The target was a bacterial protein containing a polymerase beta nucleotidyltransferase domain. The site lay along one of its helices and the segments on either side, and the binder was an 80-residue minibinder.

Target sequence: MRDVISRIPPRYRRDIKRAIKILKEEGCTEIFLFGSLVEGDIREDSDIDLAIRGCPPDKYFHILGKLLLELDHSVDLVNLDREDAFAKHLEREGSLVYVS

Starting design: SNGFKEELEMTEKKLLLEQLKVFRQFLKENVKSEEMDKLLAEAQEVIDEVDADINPDSKEKIMNIMAKLLMGLKERKKQQ

Predicted complex (target, then binder):
């Protein structure tokens, strides 16, 4: 677990800290990383891929908009509470790294 | 039954409309650009149309303008 986070470049780690603060303030109870940042294929234009639980689903676009405005990097946001096919795929593959 | 399904779909459309209204207002207050202003005006037209008559294609219209707003925000971020 700690080895994955330590391999993330500092510029992304600063944005991850900012994202955690925003998501907790909006009521999210669990926050995960996935995608290239945790798989080790980090490119210059990599998004910060975040998965969440516990946030009100009617605030999804507001939260995503706030993240896109306040973070330096672009963000993809997946709400695991929807339990759609993509969310189930993420949970089944074990690619989620808990960060808060 | 069809009546129950229609009630659920109408409730879903109303919730999406409220999300669009909230998101539009948030962007209006936080993003200053002519390109976003054009998208926000388009979003208001969708809101006005759907407020006046929620119909079978309202969900698609709401989702389409929501996607345009998100893409506009992401494009602005790339320019910075």
């Amino acid at each position: 677990m700690r080895d994955v986070i330590s391999r993330i470049p500092p510029r992304y780690r600063r944005d991850i800290k900012r994202a955690i603060k925003i998501l907790k303030e909006e009521g999210c109870t669990e926050i995960f990383l996935f995608g290239s940042l945790v798989e080790g294929d980090i490119r210059e234009d990599s998004d910060i891929d975040l998965a969440i639980r516990g946030c009100p689903p009617d605030k999804y676009f507001h939260i995503l908009g706030k993240l896109l405005l306040e973070l330096d990097h672009s963000v993809d946001l997946v709400n695991l509470d929807r339990e759609d096919a993509f969310a189930k795929h993420l949970e089944r593959e074990g690619s989620l790294v808990y960060v808060s | 039954s069809n009546g129950f399904k229609e009630e659920l779909e109408m409730t879903e459309k109303k919730l999406l409309l409220e999300q669009l209204k909230v998101f539009r207002q948030f962007l209006k207050e936080n993003v200053k650009s002519e390109e976003m202003d054009k998208l926000l005006a388009e979003a208001q037209e969708v809101i006005d149309e759907v407020d006046a008559d929620i119909n079978p294609d309202s969900k698609e219209k709401i989702m389409n303008i929501m996607a345009k707003l998100l893409m506009g925000l992401k494009e602005r971020k790339k320019q910075q």

At the start, the binder's second and fourth helices covered a largely hydrophobic strip running from target Phe61 to Leu69. Binder Phe23, Met66 and Leu70 gathered around target Phe61, while binder Phe26 and Leu73 lay over target Gly65 and Leu69. All structures and binding changes here were predicted by computation, not observed. Each trial was made from and compared with the parent, meaning the best design up to that point.

Trial 1 changed lysine 74 to isoleucine in the binder's fourth helix. The lysine had rested against target Leu68 and formed a salt bridge with target Asp76. Computed binding went up sharply, and the variant became the parent. Ile74 only grazed Leu68, binder Gln19 gained a hydrogen bond to the backbone of target Pro57, and binder Asn30 and Lys77 lost some packing. A nonpolar side chain may have suited the edge of the hydrophobic strip, but the contacts did not explain so large a gain.

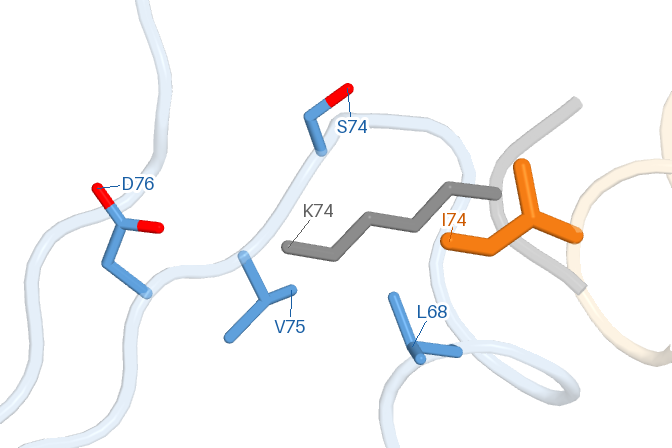
Lysine 74 to isoleucine, with the old side chain in gray, the new one in orange, and target Leu68, Ser74, Val75 and Asp76 in blue. In every panel, a dashed line is a polar contact in that particular model; the description keeps to bonds found in a majority of the models.

Trial 2 changed phenylalanine 23 to methionine in the binder's second helix, where the ring had leaned against target Phe61. Predicted affinity was far lower. The variant could not be placed reliably on the target, which suggested that a flexible chain was a poor replacement for ring-to-ring packing.

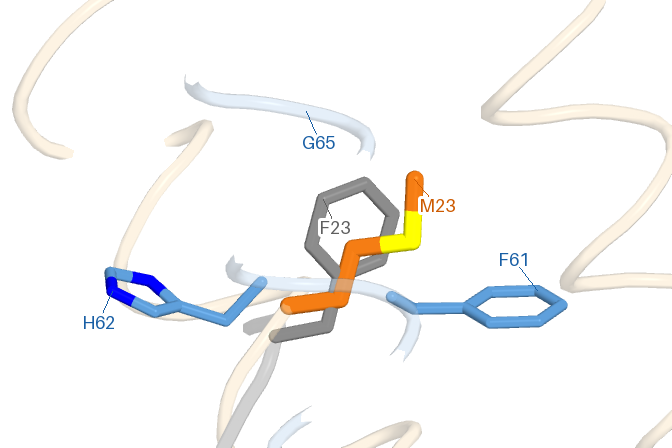
Phenylalanine 23 to methionine, with target Phe61, His62 and Gly65.

In trial 3, the substitution was leucine 70 to isoleucine, at a position in the binder's fourth helix that touched target Leu64. The predicted effect was strongly negative. Ile70 reached both Phe61 and Leu64 of the target, and binder Lys77 regained contact with target Leu68, but binder Gln19 lost its hydrogen bond to target Pro57. That loss may have mattered more than the altered branching of the side chain.

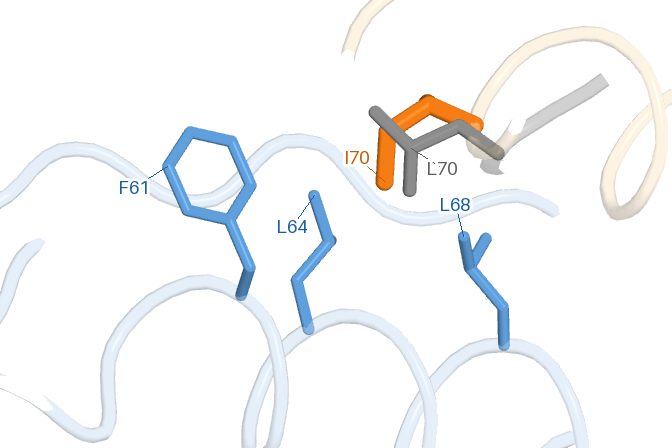
Leucine 70 to isoleucine, with target Phe61, Leu64 and Leu68.

Trial 4 changed glutamine 19 to isoleucine in the binder's second helix. Besides bonding to the backbone of target Pro57, the glutamine had lain against target Asp58 and Phe61. Computed binding went down steeply, and no dependable bound arrangement emerged. Isoleucine's side chain cannot form hydrogen bonds, so a polar anchor had probably been removed.

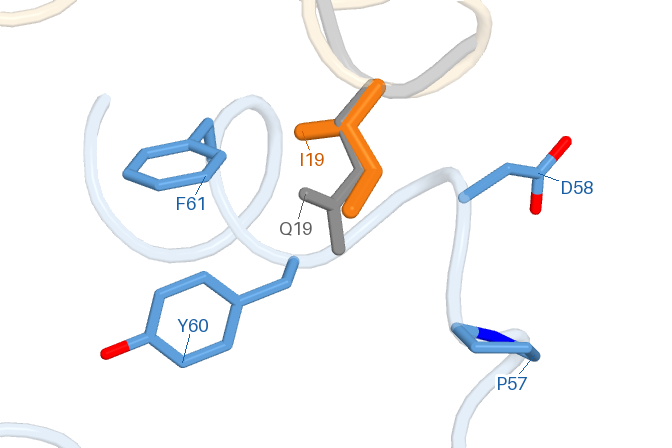
Glutamine 19 to isoleucine, overlaid on the parent's pose, with target Pro57, Asp58, Tyr60 and Phe61.

Trial 5 combined methionine 66 to glutamate with leucine 70 to tyrosine, both in the binder's fourth helix. The methionine had contacted target Phe61, and the leucine target Leu64. The pair was computed to be highly unfavorable and left the binder's position uncertain. A charge beside Phe61 or a bulky ring beside Leu64 could each have disrupted the hydrophobic packing, but their effects could not be separated.

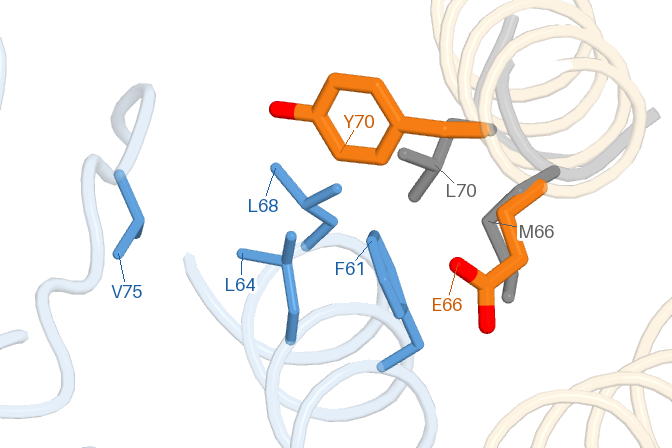
Methionine 66 to glutamate and leucine 70 to tyrosine, with target Phe61, Leu64, Leu68 and Val75.

Trial 6 changed glutamate 18 to lysine in the binder's second helix and methionine 71 to lysine in its fourth. The glutamate had just brushed target Asp58, and the methionine had no consistent partner on the target. Predicted affinity was higher, and both substitutions were carried forward. Lys18 settled against Asp58, while Lys71 made no lasting contact. Replacing a negative charge near an aspartate plausibly helped, although neither substitution was tested alone.

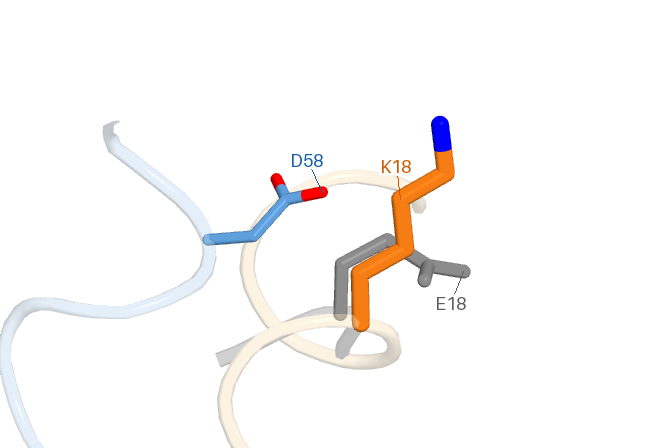
Glutamate 18 to lysine, with target Asp58.

Trial 7 paired valine 22 to asparagine in the binder's second helix with glutamate 60 to arginine in its fourth. The valine had touched target Lys59 and His62, whereas the glutamate had no regular contact. Computed binding stayed about level, and the parent was retained. Asn22 formed a hydrogen bond to the backbone of target Asp58, and Arg60 found no partner. The new bond may have roughly compensated for the lost packing.

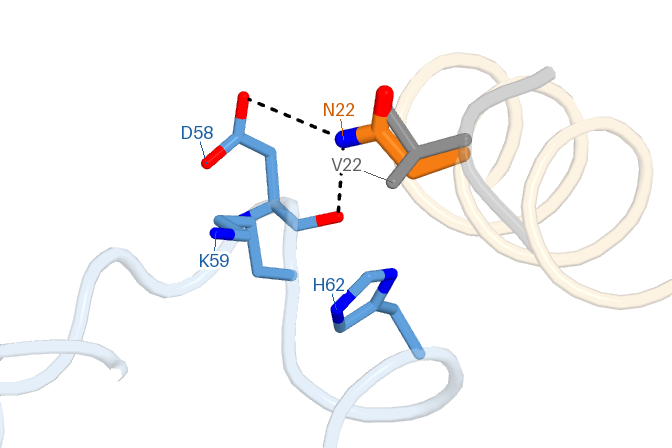
Valine 22 to asparagine, with target Asp58, Lys59 and His62.

In trial 8, changing binder methionine 66 to glycine removed a side chain that had met target Phe61. The predicted effect was large and negative, with no trustworthy placement of the binder. Glycine probably left Phe61 partly uncovered, and its flexibility may also have loosened the fourth helix.

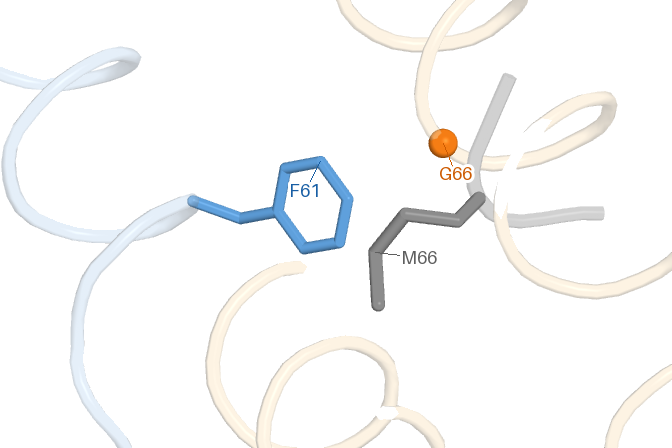
Methionine 66 to glycine, with target Phe61.

Trial 9 changed binder glutamine 19 to glutamate, replacing the residue that bonded to target Pro57 and touched Asp58 and Phe61. Predicted affinity was much lower. Glu19 kept the packing but bonded to the backbone of target Tyr60 and Phe61 instead. Binder Lys18 gained a salt bridge with target Asp58, and binder Val22 lost contact with target Lys59. The cost of partly burying a negative charge beside Asp58 likely outweighed the new bonds.

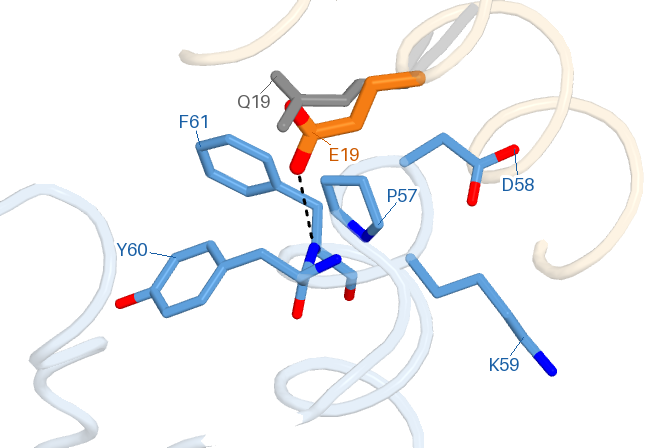
Glutamine 19 to glutamate, with target Pro57, Asp58, Lys59, Tyr60 and Phe61.

Trial 10 changed binder phenylalanine 23 to tyrosine, adding a hydroxyl to the ring that met target Phe61. This was computed to be very unfavorable. Tyr23 still contacted Phe61, and only the contact between binder Val22 and target Lys59 disappeared. The contacts explained little, though the hydroxyl may have been poorly accommodated in nonpolar surroundings.

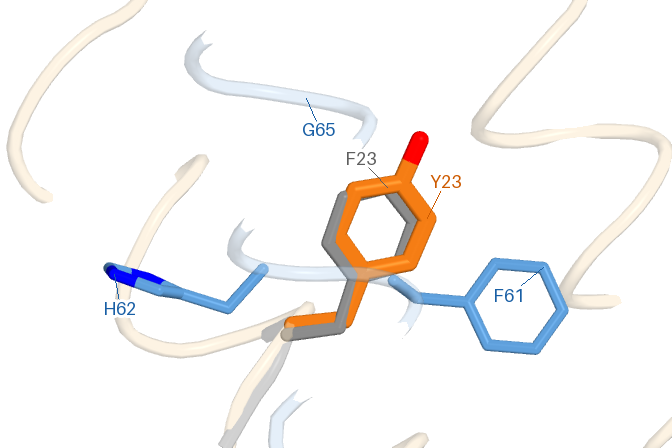
Phenylalanine 23 to tyrosine, with target Phe61, His62 and Gly65.

Trial 11 repeated leucine 70 to isoleucine, now in the parent carrying Lys18 and Lys71, where the leucine touched both Phe61 and Leu64 of the target. Predicted affinity was essentially unchanged, and the substitution was not kept. Ile70 contacted only Phe61. Unlike in trial 3, binder Gln19 held its hydrogen bond, which may explain why the same substitution fared differently in this background.

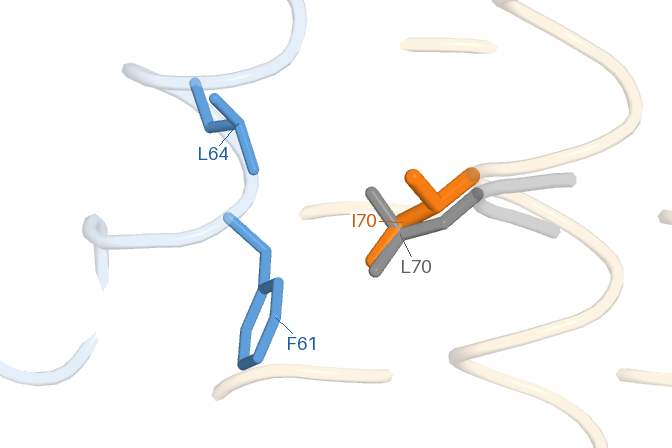
Leucine 70 to isoleucine, with target Phe61 and Leu64.

Trial 12 changed phenylalanine 26 to leucine in the binder's second helix. The ring had spanned target His62, Gly65, Lys66 and Leu69. Computed binding went down. Leucine reached the same residues, and binder Asn30 and Lys77 gained packing, but binder Leu15, Lys18 and Gln19 lost contacts with target Pro57 and Asp58. A broad ring probably filled the space over Gly65 better and kept both ends of the interface seated.

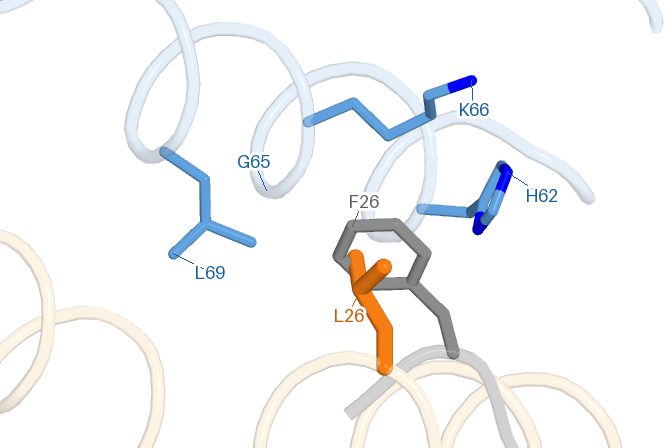
Phenylalanine 26 to leucine, with target His62, Gly65, Lys66 and Leu69.

Trial 13 changed binder glutamine 19 to methionine, at the position facing target Pro57, Asp58 and Phe61. The predicted effect was strongly negative, and the bound arrangement could not be established. Methionine has a similar reach but no amide, which again pointed to the importance of the hydrogen bond to Pro57.

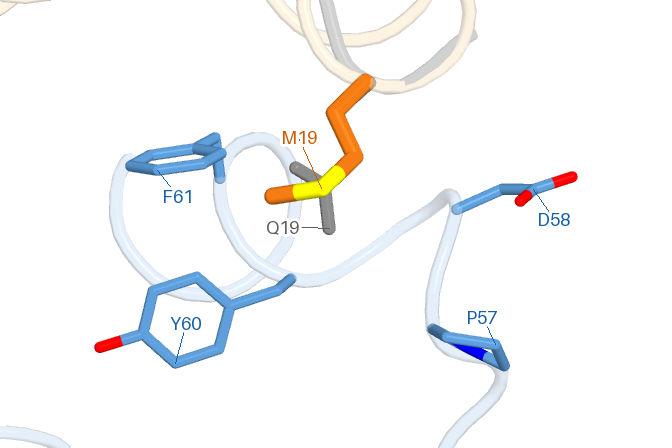
Glutamine 19 to methionine, overlaid on the parent's pose, with target Pro57, Asp58, Tyr60 and Phe61.

Trial 14 changed glutamate 6 to arginine in the binder's first helix, where the glutamate had made no sustained contact with the target. Predicted affinity was far higher, and this variant became the parent. Arg6 formed a salt bridge with target Asp84 and hydrogen bonds to the backbone of target Asn79 and Arg82. Binder Ser1 also bonded to target Asp76, and the backbone of binder Gly3 to target Tyr60 and Asp76, while binder Lys18 and Val22 lost some packing. The long, positive side chain appeared to fasten the binder's N-terminal end to a second patch.

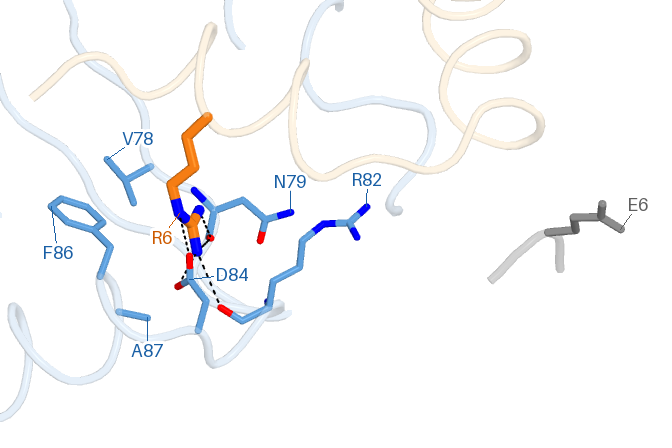
Glutamate 6 to arginine, with the earlier binder overlaid on the new pose beside target Asn79, Arg82, Asp84 and their neighbors.

Trial 15 combined binder phenylalanine 4 to glutamine with isoleucine 74 to valine. The backbone of Phe4, in the first helix, had bonded to target Tyr60, and Ile74 had lightly touched target Leu68. Together they were computed to be unfavorable. Val74 kept that light touch, but Gln4 had no stable contact, and the bonds from binder Ser1 and Gly3 vanished as binder Val22 returned to target Lys59. This suggested a loosened N-terminal end, though neither substitution could be blamed individually.

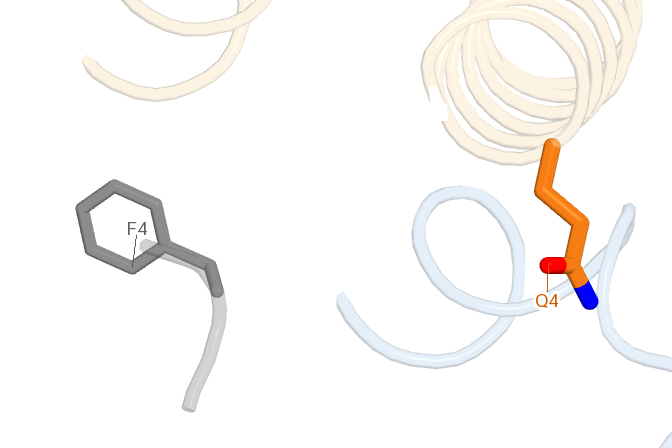
Phenylalanine 4 to glutamine, with the parent overlaid on the new pose and no target residue near enough to draw.

Trial 16 changed threonine 11 to alanine in the loop after the binder's first helix. The threonine had formed a hydrogen bond with target Arg82. Computed binding went down. Ala11 had no steady partner, and the bonds from binder Ser1 and Gly3 were again lost, although binder Lys18 and Val22 recovered their packing. The threonine probably helped hold the first helix against the target.

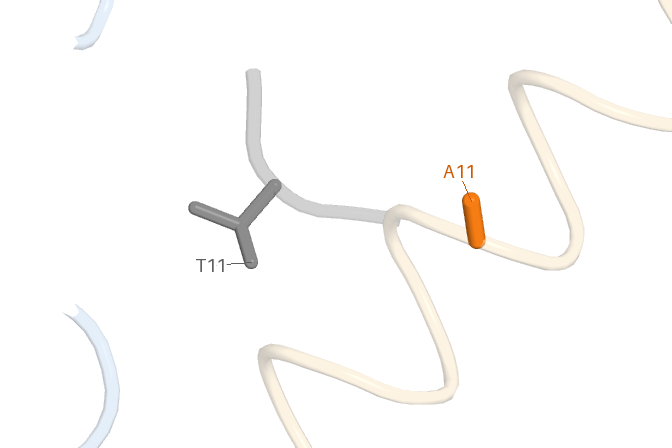
Threonine 11 to alanine, with the parent overlaid on the new pose and no target residue near enough to draw.

Trial 17 changed lysine 77 to methionine in the binder's fourth helix. The lysine had donated hydrogen bonds to the backbone of target Leu68 and Leu71. Predicted affinity was much lower. Met77 lay against target Leu68 and Leu69, the binder shifted, and its Ser1 and Gly3 lost their bonds. The lysine's amino group had likely capped the end of the target helix, a role that nonpolar packing could not fill.

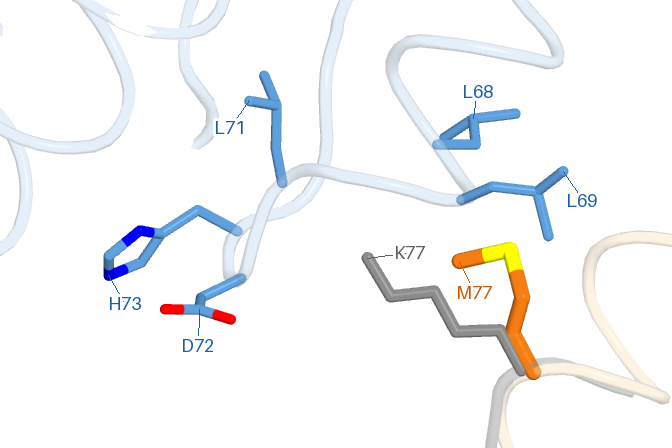
Lysine 77 to methionine, with target Leu68, Leu69, Leu71, Asp72 and His73.

The best design overall came from trial 14, with predicted affinity far higher than at the start. It carried glutamate 6 to arginine, glutamate 18 to lysine, methionine 71 to lysine and lysine 74 to isoleucine.

Final design: SNGFKRELEMTEKKLLLKQLKVFRQFLKENVKSEEMDKLLAEAQEVIDEVDADINPDSKEKIMNIMAKLLKGLIERKKQQ

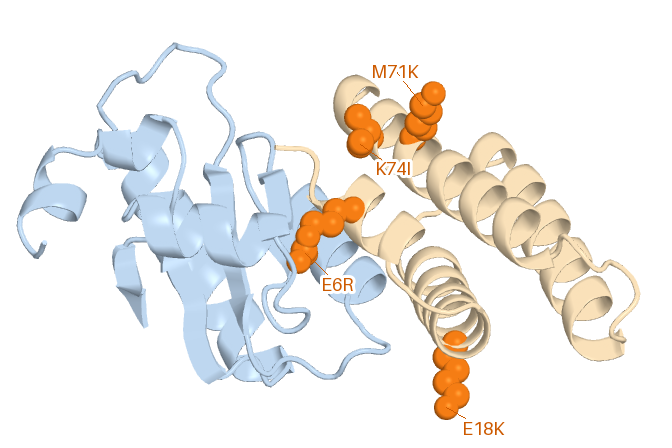
The final complex, with the target in pale blue, the binder in pale orange, and side chains that differ from the start as orange spheres.

The predictions favored a binder with a closely fitted hydrophobic center and polar anchors at both ends. In the center, binder Phe23 and Met66 covered target Phe61, binder Leu70 met target Leu64, and binder Phe26 and Leu73 covered target Gly65 and Leu69. The anchors were a neutral amide at binder position 19 for the backbone of target Pro57, and a lysine at 77 for the backbone of target Leu68 and Leu71. Arginine at binder position 6 and threonine at 11 extended the interface to the target loop holding Arg82 and Asp84. Isoleucine was preferred to lysine at binder position 74, and lysines at 18 and 71 were favored as a pair.

On the binder, the predictions argued against a nonpolar or acidic residue at 19, methionine or tyrosine at 23, leucine at 26, glycine at 66, and glutamate at 66 combined with tyrosine at 70. Isoleucine at 70 was neutral at best. They also disfavored glutamine at 4 combined with valine at 74, and the loss of the hydrogen-bonding side chain at either 11 or 77.